Q: The target is the T6SS amidase immunity protein Tai4 family protein from Pluralibacter gergoviae: MGAKIIHRYYIFMLMIVSLSAAAKVLPETSSFTQQQIFTHWVENRCIGKITADKALVSDANASAAAWLEVSSLPVEVFEKADAAIDKGLKEPLTGSTHYSYNVLKCTLIAQSRDIQHLYSQ

The starting nanobody, numbered sequentially along its chain: QVQLQESGGGLVQAGGSLRLSCAASGRAFSLFAIGWFRQAPGTEREFVAAIETEVGDTYYADSVKGRFTISIDKAKNTVYLQMNSLKPEDTAVYYCAAGFGPRSPSKYAYWGQGTQVTVSS

A model of the two together, with the target as the first chain:
């Protein structure tokens, strides 16, 4: 008789815990693939290079460092990627006269052959 | 290109002080961090202190907190390590490094040649 009541309480408690665990938690940086981690590092590092806003520079560089913490790649890859970001930022985007599109450019650089080749060596 | 040159090492009695300097060139200050590491004979290289180049946030190994202070003079392209209350256990070759992580030596791309610090009892 007591076992049925305890079982019903455990089911109710498990349902509450499951609901809470599923809501409103950002994914951990460590849950991403190594290729995604490298790509996100490049994006954040690039953002830190395209702005004069010191708070955004600091946040972008700290965000890149957080991705770096979960990367298994050797530091030489990140050194080469940093130089490739600088090179890519010097190249113009076609078709724009009203906006610099530097944020878009950072996304495109991170997906570029030059950058992704550094990962897949 | 990044070049790093340490200076200021030497022999000091326990309880004494030394200030190490790291003259950094080129894009060392455009990287995320400049740090100090040390290596005693027969041991692995260990983190001592680091400073973020843009924001100036500092990081210390537990063994040196309260005794060592890292600072940066961007106008002179120099990072300093003020070492107070020195102990014989602080005896090591001290290396300046520049790179992308604050604490991990594997995240630093550039290294100086090192300067010897010897603390006699």
């Amino acid at each position: 008789m007591g076992a049925k009541i305890i079982h019903r309480y455990y089911i109710f408690m498990l349902m509450i815990v499951s609901l809470s665990a599923a809501a409103k938690v950002l994914p951990e940086t460590s849950s991403f693939t190594q290729q995604q981690i490298f790509t996100h590092w490049v994006e954040n590092r690039c953002i830190g290079k395209i702005t004069a806003d010191k708070a955004l520079v600091s946040d972008a560089n700290a965000s890149a460092a957080a991705w770096l913490e979960v990367s298994s790649l050797p530091v030489e890859v990140f050194e080469k990627a940093d130089a490739a970001i600088d090179k890519g930022l010097k190249e113009p985007l076609t078709g724009s006269t009203h906006y610099s599109y530097n944020v878009l450019k950072c996304t495109l650089i991170a997906q570029s052959r030059d950058i992704q080749h550094l990962y897949s060596q | 290109q990044v070049q790093l040159q340490e200076s200021g090492g030497g022999l000091v009695q326990a309880g004494g002080s030394l200030r190490l300097s790291c003259a950094a060139s080129g894009r060392a200050f455009s990287l995320f961090a400049i740090g100090w590491f040390r290596q005693a004979p027969g041991t692995e290289r260990e983190f001592v202190a680091a400073i973020e180049t843009e924001v100036g946030d500092t990081y210390y190994a537990d063994s040196v907190k309260g005794r060592f202070t890292i600072s940066i003079d961007k106008a002179k392209n120099t990072v300093y390590l003020q070492m107070n209350s020195l102990k014989p256990e602080d005896t090591a070759v001290y290396y300046c490094a520049a790179g992308f992580g604050p604490r991990s030596p594997s995240k630093y791309a550039y290294w100086g040649q090192g300067t010897q610090v010897t603390v006699s009892s």

A: Every structure and outcome here comes from computational prediction, not from an assay.

Q: What do L31W, F32L, S106I and Y108T do to the nanobody?

A: Computed binding goes down. In CDR1, F32 had rested against target N61 and A65, while the other replaced residues only grazed the target. The variant has no reliable pose, so the responsible substitution is unclear.

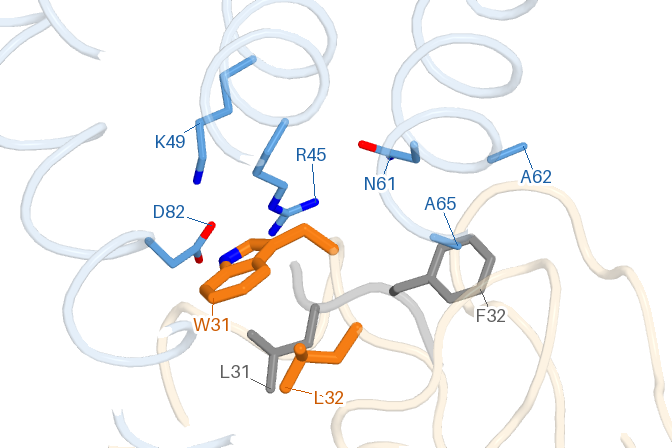
L31W and F32L overlaid on the earlier pose near target R45, N61 and A65, with old side chains gray, new ones orange and target residues blue. Here and below, any dashes link polar atoms that lie close in one sampled model; the text goes by what most predictions agree on, which may be fewer bonds.

Q: How about E52Q in CDR2?

A: It is predicted to be beneficial and becomes the running best. Glutamate had no steady contact, whereas glutamine lies against target N61. A neutral amide may suit that asparagine better than a charge does.

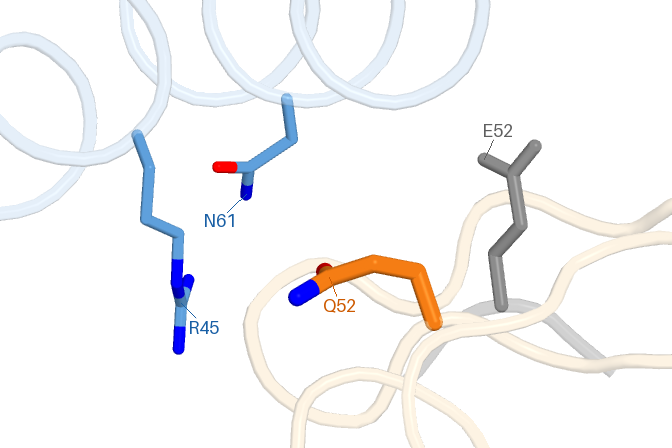
E52Q with target R45 and N61.

Q: And R103Y in CDR3?

A: This scores above the running best and is carried forward. Arginine only brushed target E69, despite their opposite charges, while tyrosine settles against it. The ring's broad surface may outweigh the contacts lost between binder V55 and target S58, and binder K107 and target F78.

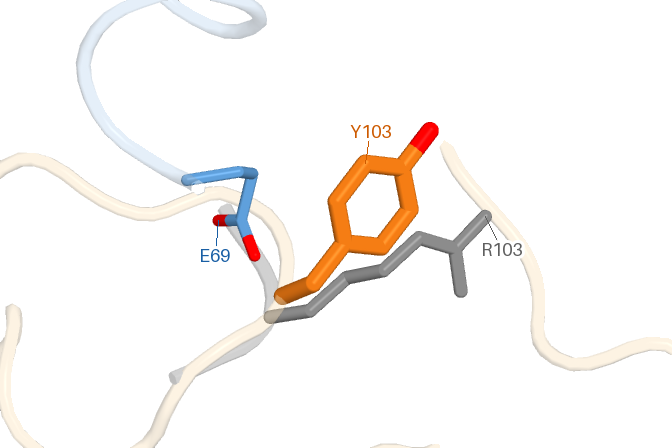
R103Y with target E69.

Q: What happens with F32K, Y59M, Y108F and Y110E?

A: Computed binding goes down sharply, and the pose becomes uncertain. F32 had lain against target R45 and N61, and Y110 had hydrogen-bonded to target E79. Lysine near arginine and glutamate near glutamate could both repel, though neither substitution is isolated.

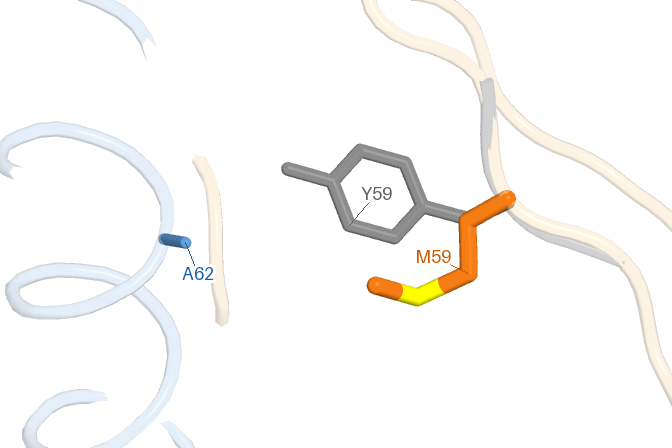
Y59M overlaid on the earlier pose near target A62.

Q: What about D57T in CDR2?

A: It is predicted to be strongly deleterious. Aspartate and threonine both hydrogen-bond to target S58, so the contacts don't explain the drop.

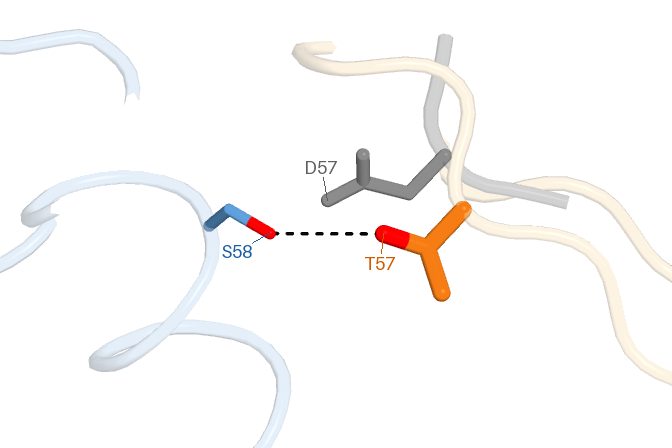
D57T with target S58.

Q: How do L31K, F32D, P102I and Y103R fare?

A: They score level with the running best, which stays. K31 forms a salt bridge with target E79, D32 hydrogen-bonds to target N61 but leaves R45, and I102 keeps proline's contact with target A65. Meanwhile, position 103 loses target E69 and binder Y110 loses its hydrogen bond to target E79. Gains and losses may cancel.

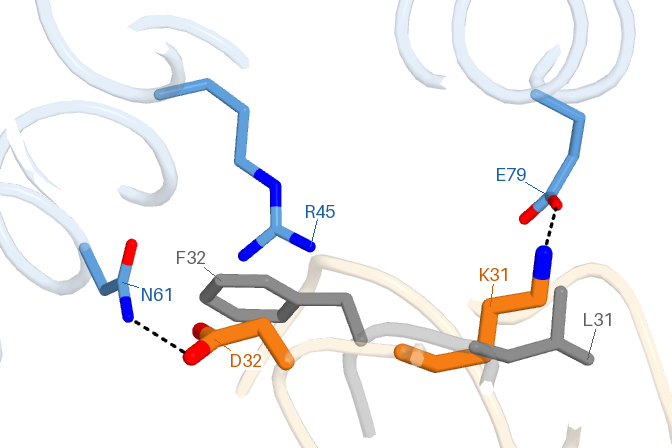
F32D and L31K with target R45, N61 and E79.

Q: What does G101A do in CDR3?

A: Computed binding goes down. Alanine presses against target L68, which glycine only skimmed, but binder F100 loses target W41 and binder F32 shifts from target R45 to A65. Although other contacts appear, the added methyl may disturb how the loop sits.

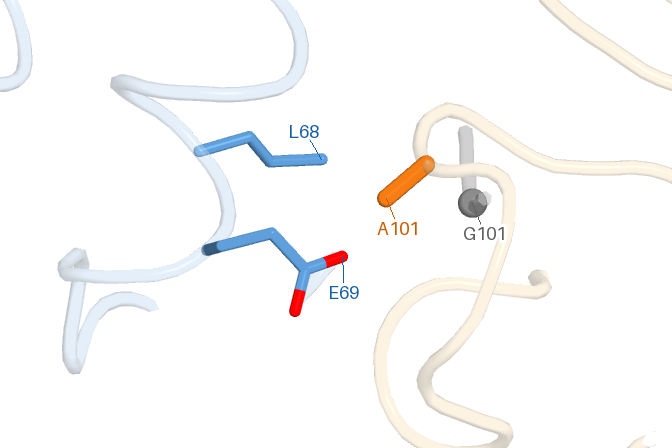
G101A with target L68 and E69.

Q: And its neighbor, with F100V?

A: The variant scores far below the running best. Phenylalanine had nestled among target W41, F78, E79 and D82, and with valine no dependable pose emerges. Valine is hydrophobic too, but probably too short to span this partly aromatic patch.

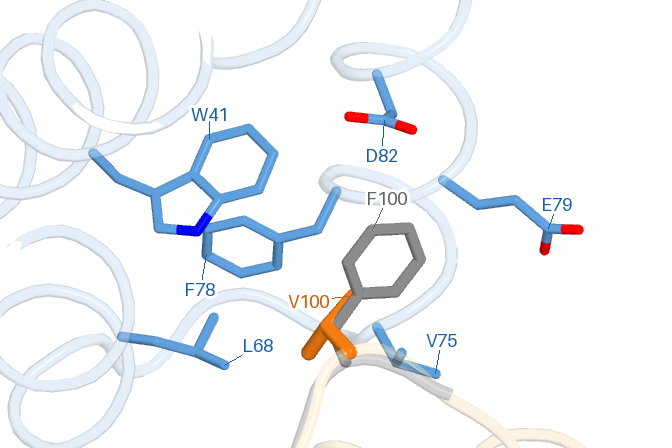
F100V overlaid on the earlier pose near target W41, F78, E79 and D82.

Q: What comes of F32I, D57T, P102L and A109R?

A: Computed binding goes up substantially, making this the running best. Alanine 109 had touched only target V75, while arginine also reaches E76 and forms salt bridges with E76 and E79. L102 extends proline's contact from target A65 to A62, I32 retains target R45 and N61, and binder Q52 gains a hydrogen bond to target S58's backbone.

Charge pairing and fuller packing are plausible reasons, but no substitution can take the credit alone. T57 keeps its bond to target S58. Since D57T was strongly deleterious by itself, it is either tolerated in this setting or outweighed.

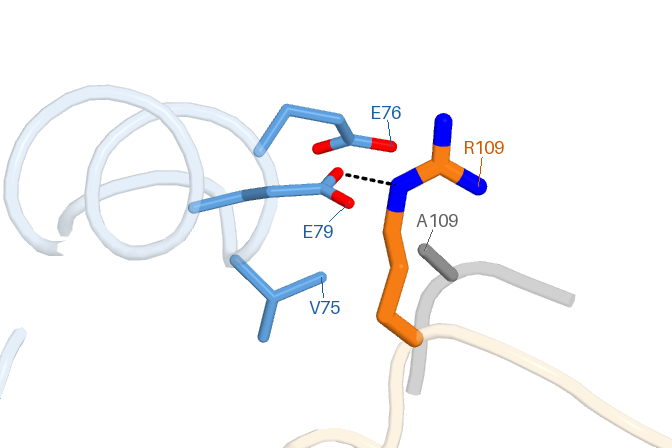
A109R with target V75, E76 and E79.

Q: How about R27Y, E54W, F100H and Y110N?

A: Together they are predicted to be highly deleterious, leaving no trustworthy pose. R27 had formed a salt bridge with target E79, Y110 had hydrogen-bonded to it, and E54 had touched target V57. Losing these along with phenylalanine 100 may remove too many supports at once.

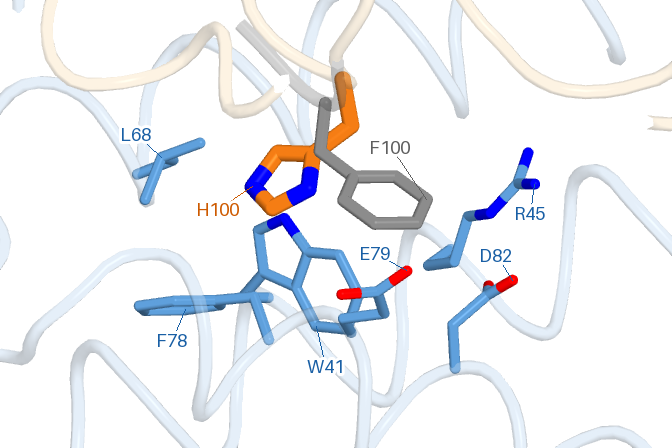
F100H overlaid on the earlier pose near target W41, F78, E79 and D82.

Q: What does K107G do in CDR3?

A: It is predicted to be neutral and is not kept. Lysine had hydrogen-bonded to the backbone of target L68 and S71, while glycine hardly reaches the surface. The salt bridges from binder R27 to target E79 and binder R109 to target E76 also go, as does binder S104's bond to target E69. Binder F100 gains a backbone hydrogen bond to target W41, which may partly compensate.

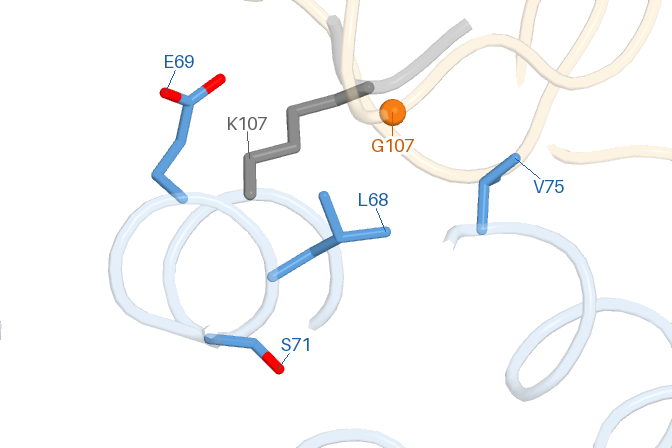
K107G with target L68, E69, S71 and V75.

Q: And S106N?

A: Computed binding holds steady, so the running best stays. Serine and asparagine both merely graze target V75, leaving little to gain or lose.

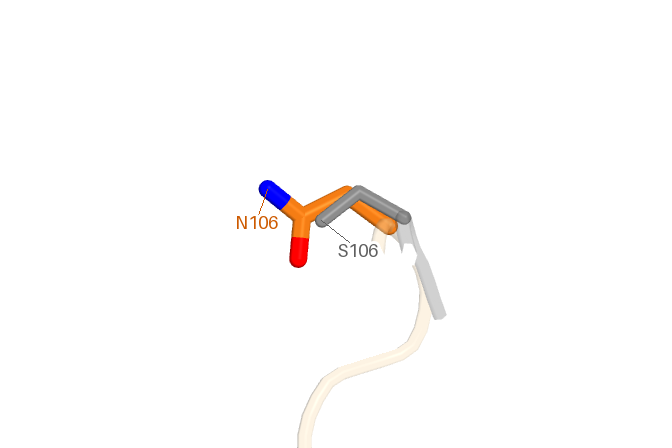
S106N, with no target residue close enough to draw.

Q: What about E54L, V55H, S104Q and S106W?

A: This variant scores far below the running best. In CDR2, L54 loosens the contact with target V57, and H55 keeps target K54 and V57 but loses S58. In CDR3, Q104 preserves the hydrogen bond to target E69, and W106 remains peripheral. A poorer CDR2 fit may contribute, but these modest changes don't account for so large a fall.

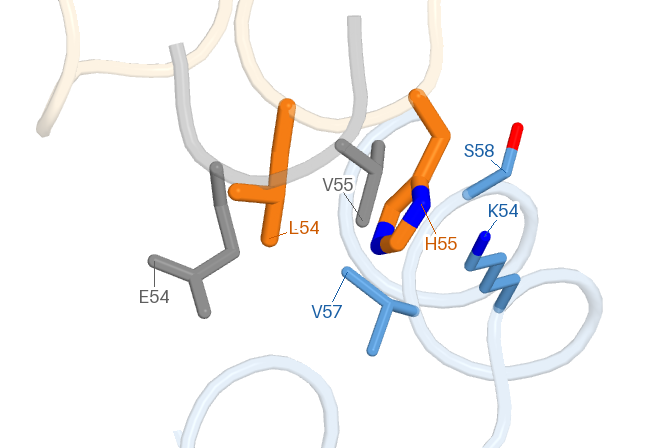
V55H and E54L with target K54, V57 and S58.

Q: How do I32Y, Q52E, E54V and T57S fare?

A: Computed binding goes down. E52 loses glutamine's hydrogen bonds to target S58 and N61, and S57 loses threonine's bond to S58, while V54 still touches target V57. Y32 trades target R45 for A65, and binder L102 loses target A62 and A65, perhaps crowded out by the ring. The result fits the earlier preference for glutamine at 52, though the causes are mixed.

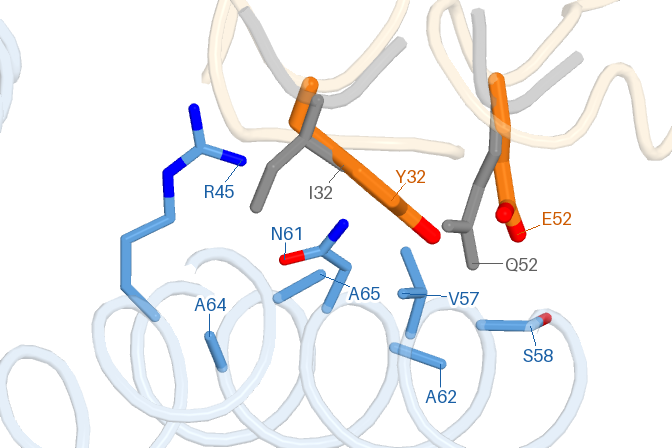
I32Y and Q52E with target R45, S58, N61 and A65.

Q: What happens with R27Y, L31I, E54Q and F100K?

A: They are predicted to be strongly deleterious, and the pose cannot be placed with confidence. Tyrosine cannot reproduce R27's salt bridge with target E79, and lysine lacks the ring that F100 set against target W41 and F78. That fits the F100V result, although the other substitutions may contribute.

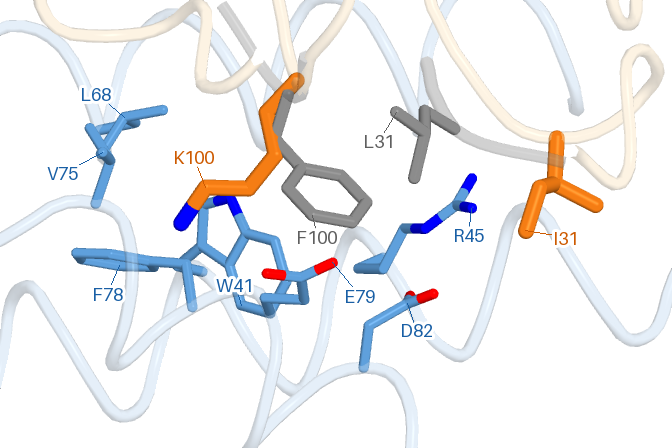
F100K and L31I overlaid on the earlier pose near target W41, R45, F78 and E79.

Q: And S30I in CDR1?

A: It scores about even with the running best and is set aside. Position 30 hydrogen-bonds to target R45 through its backbone, which isoleucine supplies just as serine does.

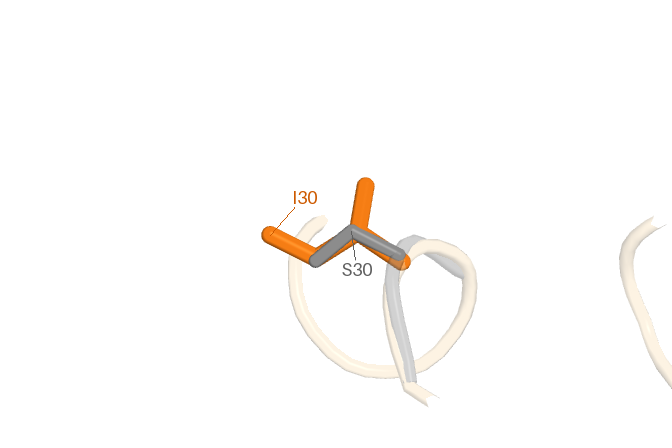
S30I, with no target residue close enough to draw.

Q: What does S106G do?

A: It is predicted to be neutral, leaving the running best in place. Glycine, like serine, has only a glancing contact with target V75, so this side chain appears to contribute little.

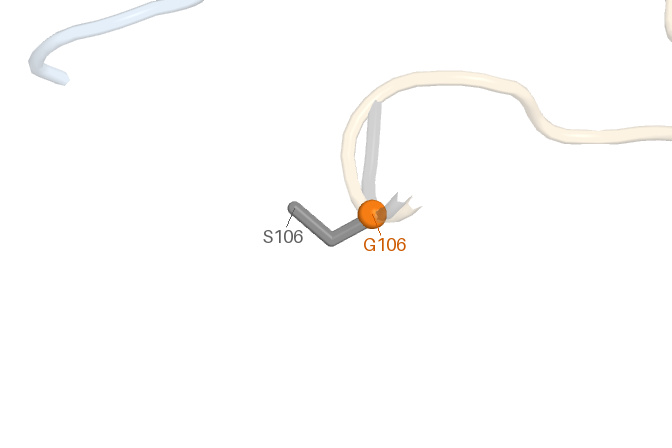
S106G, with no target residue close enough to draw.

Q: Which design comes out best overall?

A: The one carrying F32I, E52Q, D57T, P102L, R103Y and A109R. It scores far above the start, with a confidently predicted interface: QVQLQESGGGLVQAGGSLRLSCAASGRAFSLIAIGWFRQAPGTEREFVAAIQTEVGTTYYADSVKGRFTISIDKAKNTVYLQMNSLKPEDTAVYYCAAGFGLYSPSKYRYWGQGTQVTVSS

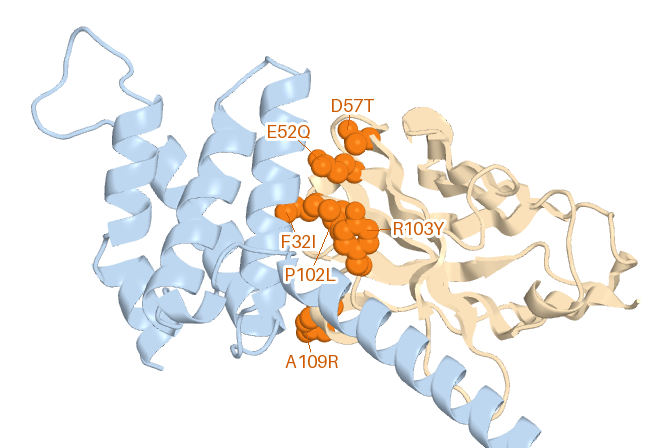
The final complex, with the target pale blue, the binder pale orange and side chains that differ from the start as orange spheres.

Q: What does this target want from a binder?

A: The predictions favor phenylalanine at binder position 100, against target W41 and F78, with glycine beside it at 101. Single substitutions also support glutamine at 52, by target S58 and N61, and tyrosine at 103, although that ring has no steady contact in the final design.

With less direct evidence, they favor binder R109, R27 and Y110 facing the acidic patch at target E76 and E79. The same goes for aliphatic side chains at binder 32, 55 and 102, along the helical stretch from target K54 to A65. Binder positions 30, 106 and 107 tolerate the single substitutions tried.

The predictions argue against replacing F100, enlarging G101, returning glutamate to 52 or introducing D57T alone. Variants that remove several contacts with target E79 together also fare poorly in computed binding.